Researcher: The target is the UPF0339 protein from Neptunitalea chrysea: MNLVSLREKHLIMFKIDKTIDRVYFTLNAEHGKILLTSIPFTNEEDALLASNSCSEIIKKKSGIERKTSSNGKFHFIVKNTDGTILAQSEEYTSEAGMQNNIEAIRKLASK

The starting nanobody is: QVQLQESGGGLVQAGGSLRLSCAASGHTSNIIHMGWFRQAPGKEREFVGAITVLIGITSYADSVKDRFTISRDNAKNTVYLEMNNLKPEDTAVYYCAALARVYDSGGSSSLTEYWGQGTQVTVSS

Backbone model:
Amino acid sequence: MNLVSLREKHLIMFKIDKTIDRVYFTLNAEHGKILLTSIPFTNEEDALLASNSCSEIIKKKSGIERKTSSNGKFHFIVKNTDGTILAQSEEYTSEAGMQNNIEAIRKLASK
Amino acid sequence: QVQLQESGGGLVQAGGSLRLSCAASGHTSNIIHMGWFRQAPGKEREFVGAITVLIGITSYADSVKDRFTISRDNAKNTVYLEMNNLKPEDTAVYYCAALARVYDSGGSSSLTEYWGQGTQVTVSS
């Protein structure tokens, strides 16, 4: 998939944000709520390529890791097959809330 | 609403060390990334390093990579910058910054940046 195709796909599912001298991608619900936020990138091209990888990993159900934070809350991360962390969720007060959001992002990625 | 307060700046001889702290308060659960920037007189602000809060992934500018270390104490919502083998070129005002997720009344959200007031680091030869 070339960069033009990635930008078109990005407008539907992912957004690119430039702030604090870095570039991030976010996965957004249709109404604009941020569901995932990426690690920082130095340029837009790397962020776009990483967002496509994130989408593919979410579809495969292989790269989502569920975590318990030290404060007892829950979050999940999306990892590439090489172990590189691509993105993280917000924190959830329950495991069920975390699972509901994992399912929500899978539905978005399957569109 | 996030507030950032830096501390730990001062005067140090070349080759010395300093530890800067940045304490975050307010809606700290919304913070995604925290980082350090610096600005010397007459120069543009430059990136020093950052940490992804929940995951602990760090990144650094090439000029400081082997000398500076960022760490985090989640219980205190505090990020540290350990600066070793300091050089006169490291003289600057050091700013803490945070990237946070902010929700609006319609359920949408965006990434918003917050800055501290800065702390002076002076390295004398």

Modeller: All structures and binding outcomes here are computed rather than measured.

Researcher: Numbering sequentially along each chain, what do G107W and S108N do in the binder's CDR3? G107 grazes target H31 and K33, while S108 rests on target G32 and hydrogen-bonds to its backbone.

Modeller: The calculation strongly disfavors this mutant, so the starting design remains the reference. No reliable pose emerges. The loop may need small residues here, but neither mutation is isolated.

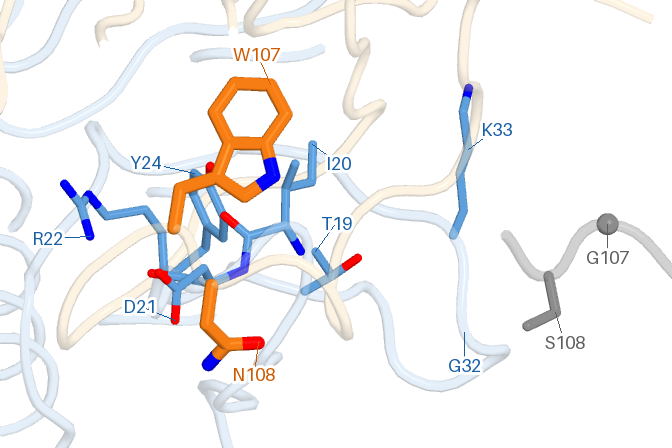
G107W and S108N overlaid on the earlier pose, with old side chains gray, new ones orange and target residues, including G32 and K33, blue. Dashes in these pictures mark polar contacts in a single prediction; the text goes by what most predictions agree on, which may be fewer bonds.

Researcher: What about L99I and R101G in CDR3? L99 lies against target T19, I20 and Y24, and R101 against I34 and E90.

Modeller: That is a predicted loss. I99 keeps I20 and Y24, G101 hardly reaches I34, and binder Y103 loses its hydrogen bond to target E90. Reduced packing and a looser loop could both contribute.

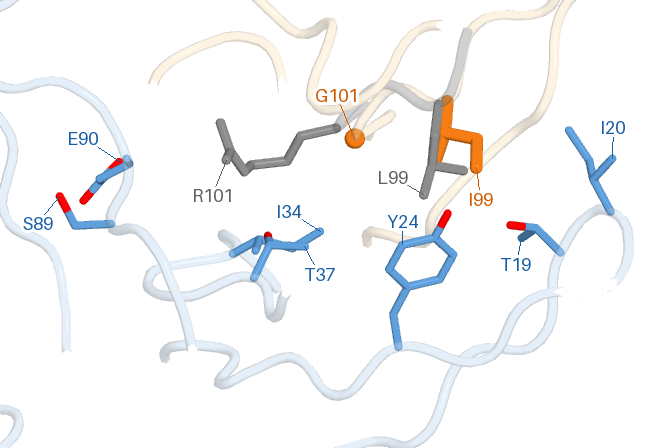
L99I and R101G with target T19, I20, Y24, I34 and E90.

Researcher: And T52S with S109N? T52 in CDR2 skims target P40 and Q88. S109 touches target I34, hydrogen-bonds to its backbone, and pairs backbone to backbone with G32.

Modeller: The pair is disfavored by the calculation. Its placement is uncertain, so contacts cannot explain why.

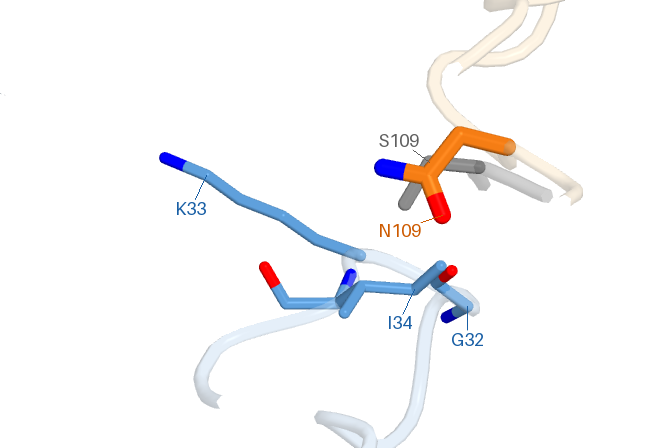
S109N with target G32, K33 and I34.

Researcher: How do S29N and S110T fare? S29 in CDR1 only brushes target E91, as S110 does I34.

Modeller: The prediction is essentially unchanged, and the reference stays. N29 now brushes target K73, and T110 still grazes I34. Both positions seem peripheral.

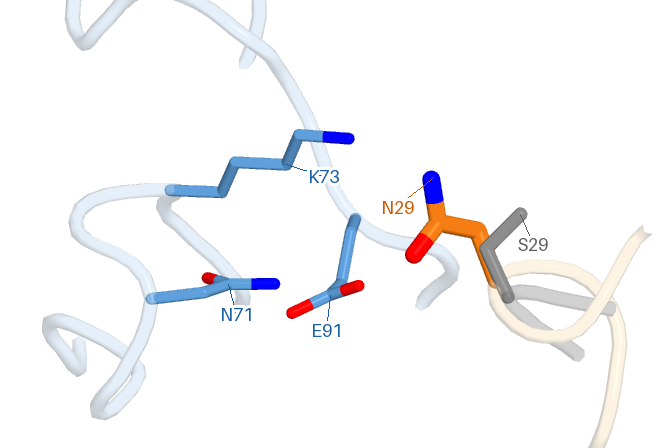
S29N with target N71, K73 and E91.

Researcher: What happens with R101I and E113A in CDR3? R101 contacts target I34 and E90, and E113 sits against I20.

Modeller: A predicted gain makes this mutant the reference. I101 keeps I34, A113 lightly touches T19 and I20, and the backbone of binder I32 gains a hydrogen bond to target Q88. Removing charges beside two target isoleucines plausibly helps, though the mutations' shares cannot be separated.

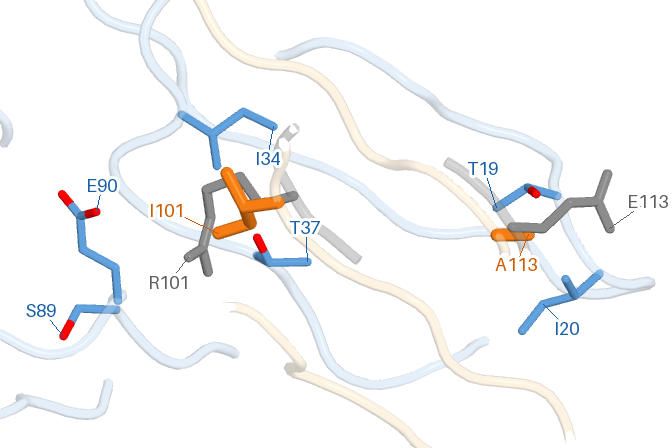
R101I and E113A with target T19, I20, I34 and E90.

Researcher: From there, what of L54N and I101Q? L54 in CDR2 leans on target H75 and E91, and I101 on I34.

Modeller: The calculation is about indifferent, so neither is kept. N54 retains H75 and hydrogen-bonds to E91, while Q101 touches I34 and bonds to its backbone. The new bonds may only repay the cost of taking these amides out of water.

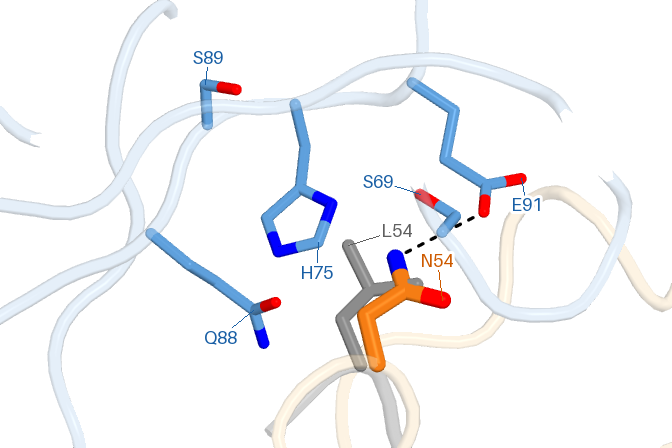
L54N with target H75, Q88 and E91.

Researcher: And I55W with A113S? I55 in CDR2 meets target I85, while A113 skims T19 and I20.

Modeller: This comes out as a predicted loss. W55 spreads over target K67, H75, I77 and I85, and S113 meets I20, but binder I32 loses its bond to Q88. The extra contact may come with a poorer fit.

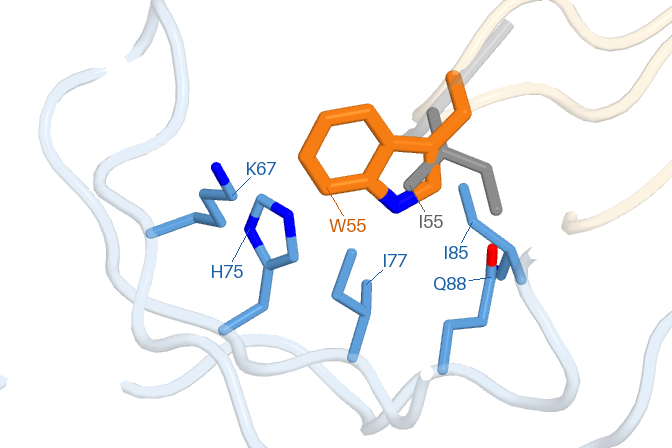
I55W with target K67, H75, I77 and I85.

Researcher: What do H33E and T52I give? H33 in CDR1 lies on target Y24 and hydrogen-bonds to the S38 backbone; T52 hardly reaches P40 and Q88.

Modeller: They are favored by the calculation and join the reference. E33 forms a salt bridge with target R22 and a hydrogen bond with Y24, while I52 settles against I39. Charge pairing and hydrophobic packing may both help. Binder I32 loses its bond to Q88 here too, so that bond appears dispensable.

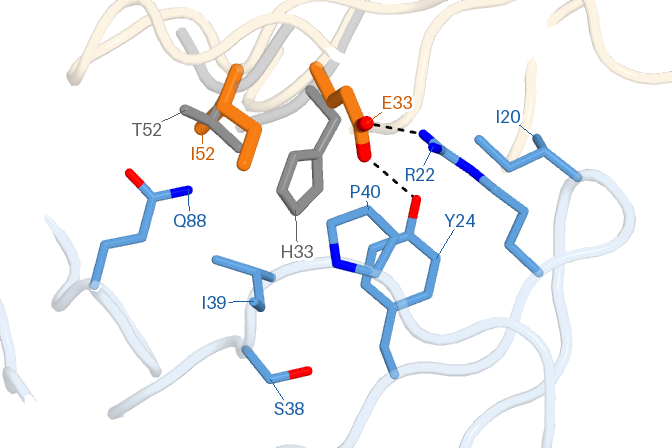
H33E and T52I with target R22, Y24, S38 and I39.

Researcher: How about I55E and S109F? I55 touches target I85, and S109 hydrogen-bonds to the backbones of G32 and I34.

Modeller: The predicted loss is large. E55 gains a salt bridge with target K67 and a hydrogen bond with H75, and F109 contacts K15, T26, N28, K33 and I34. However, the hydrogen bonds from binder positions 108 and 109 disappear, suggesting that the ring displaces the loop.

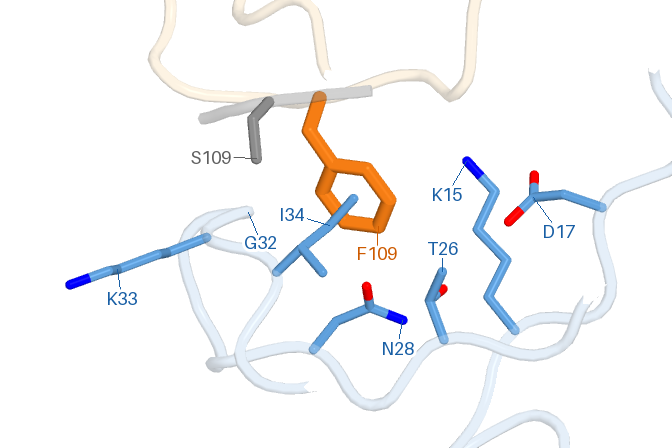
S109F with target K15, T26, N28, G32, K33 and I34.

Researcher: What follows from S59I and G107D? S59 in CDR2 hydrogen-bonds to target R22, and the G107 backbone to H31.

Modeller: Neither a clear predicted gain nor a loss, so the reference holds. I59 reaches target P40, and D107 grazes H31 and K33. Binder E33 loses its salt bridge and S108 its hydrogen bond, perhaps offset by added packing on target T19, Y24 and I77.

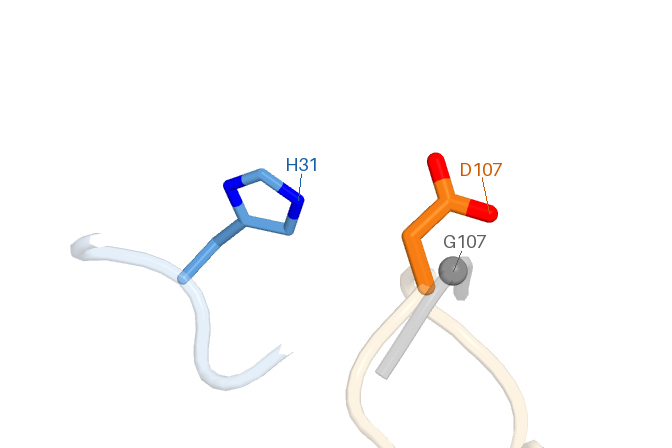
G107D with target H31.

Researcher: And I55R with S109L, again changing the residue on target I85 and the serine bonded to G32 and I34?

Modeller: That mutant is heavily disfavored by the calculation. It has no dependable pose, so a poor fit of leucine against the target backbone is only a guess, and arginine could also be responsible.

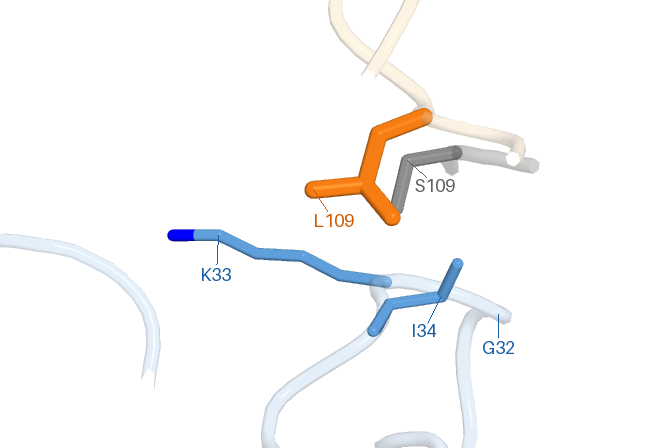
S109L overlaid on the earlier pose, with target G32, K33 and I34.

Researcher: What about A97I and L111Y in CDR3? A97 has no lasting contact, while L111 nestles among target D17, Y24, T26, I34 and T37.

Modeller: They bring a large predicted loss. I97 reaches target I20, and Y111 hydrogen-bonds to T37 but leaves Y24. Binder I32 comes off T37, and S108 loses its bond to G32. Tyrosine may be too bulky for this site.

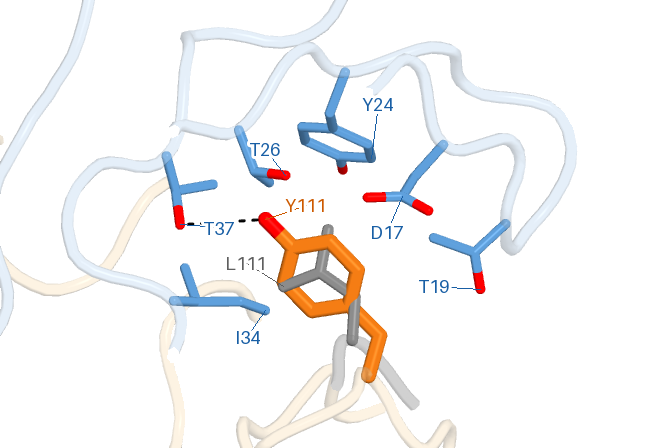
L111Y with target D17, Y24, T26, I34 and T37.

Researcher: How do G107S and L111W compare with the reference, where G107 bonds to target H31 and L111 fills that same site?

Modeller: The calculation disfavors them sharply. S107 bonds to the H31 and G32 backbones, but W111 trades I34 for T19, binder S108 leaves G32, and I32 again leaves T37. The resemblance to the tyrosine mutant suggests that a ring at 111 pushes nearby contacts apart.

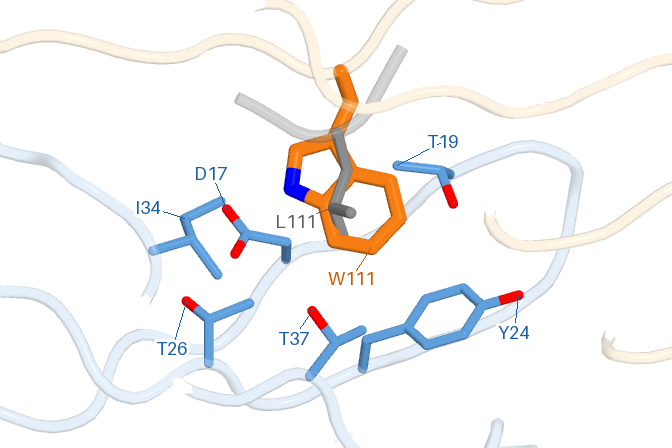
L111W with target D17, T19, Y24, T26, I34 and T37.

Researcher: What of A50E and S109L? A50 in CDR2 just brushes target R22, and S109 holds the G32 and I34 backbones.

Modeller: A steep predicted loss results, with no trustworthy pose to interpret. Every mutant replacing S109 is disfavored, which points to a need for serine, although each carries another mutation.

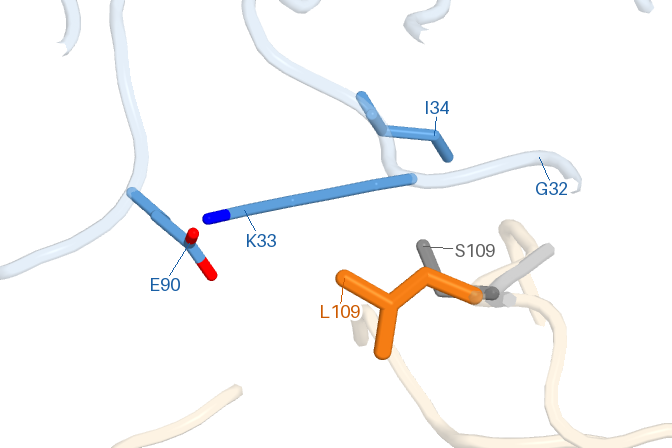
S109L with target G32, K33, I34 and E90.

Researcher: And G107T with L111I? G107 bonds to target H31, and L111 touches D17, Y24, T26, I34 and T37.

Modeller: These are disfavored by the calculation, though less than the mutants with rings at 111. T107 only skims H31 and G32, I111 keeps just D17 and Y24, and binder S108 and I57 lose their contacts. Leucine's shape may matter as well as its size.

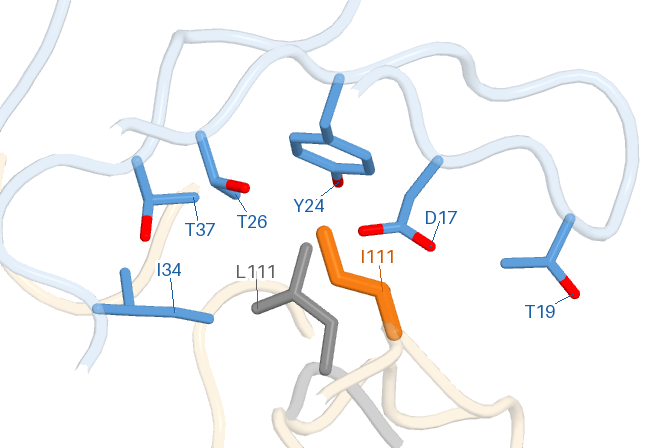
L111I with target D17, Y24, T26, I34 and T37.

Researcher: What do T58K in CDR2 and A97S do? Neither original residue touches the target consistently.

Modeller: They yield a predicted gain and enter the reference. K58 makes no lasting contact and S97 only grazes target I20, but binder L99 and A113 now press against I20. The effect may be indirect; the mutated residues' own contacts do not explain it.

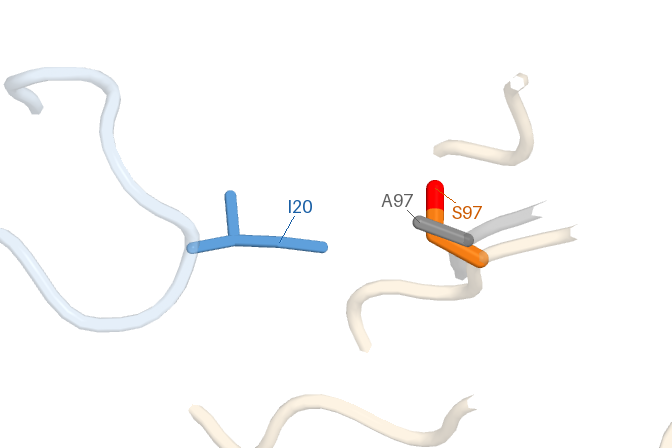
A97S with target I20.

Researcher: Which design is best overall?

Modeller: The one carrying H33E, T52I, T58K, A97S, R101I and E113A, with a confidently modelled interface and a large predicted gain over the start: QVQLQESGGGLVQAGGSLRLSCAASGHTSNIIEMGWFRQAPGKEREFVGAIIVLIGIKSYADSVKDRFTISRDNAKNTVYLEMNNLKPEDTAVYYCSALAIVYDSGGSSSLTAYWGQGTQVTVSS

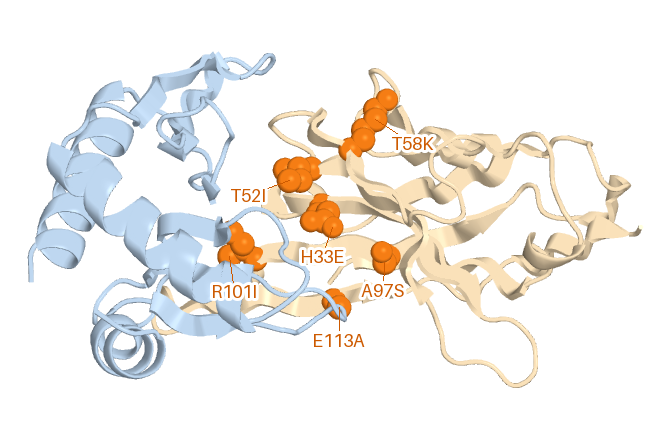
The final complex, with the target pale blue, the binder pale orange and side chains that differ from the start as orange spheres.

Researcher: What does this target want from a binder?

Modeller: The predictions favor small hydrogen-bonding serines at binder positions 108 and 109, against the target backbone at G32 and I34, and leucine at 111 among target D17, Y24, T26, I34 and T37. They also favor uncharged side chains beside the target's isoleucines: binder I101 on I34, I52 on I39, I55 and I57 on I85, and F37, L99, A113 and W115 around I20. Glutamate at binder position 33 complements target R22 and Y24.

They disfavor mutants with larger residues at 109, rings or isoleucine at 111, tryptophan or a charge at 55, or glycine at 101. Because the mutations come in pairs, these preferences are inferences, but added contacts repeatedly accompany a predicted loss when the fit at 109 or 111 is disturbed.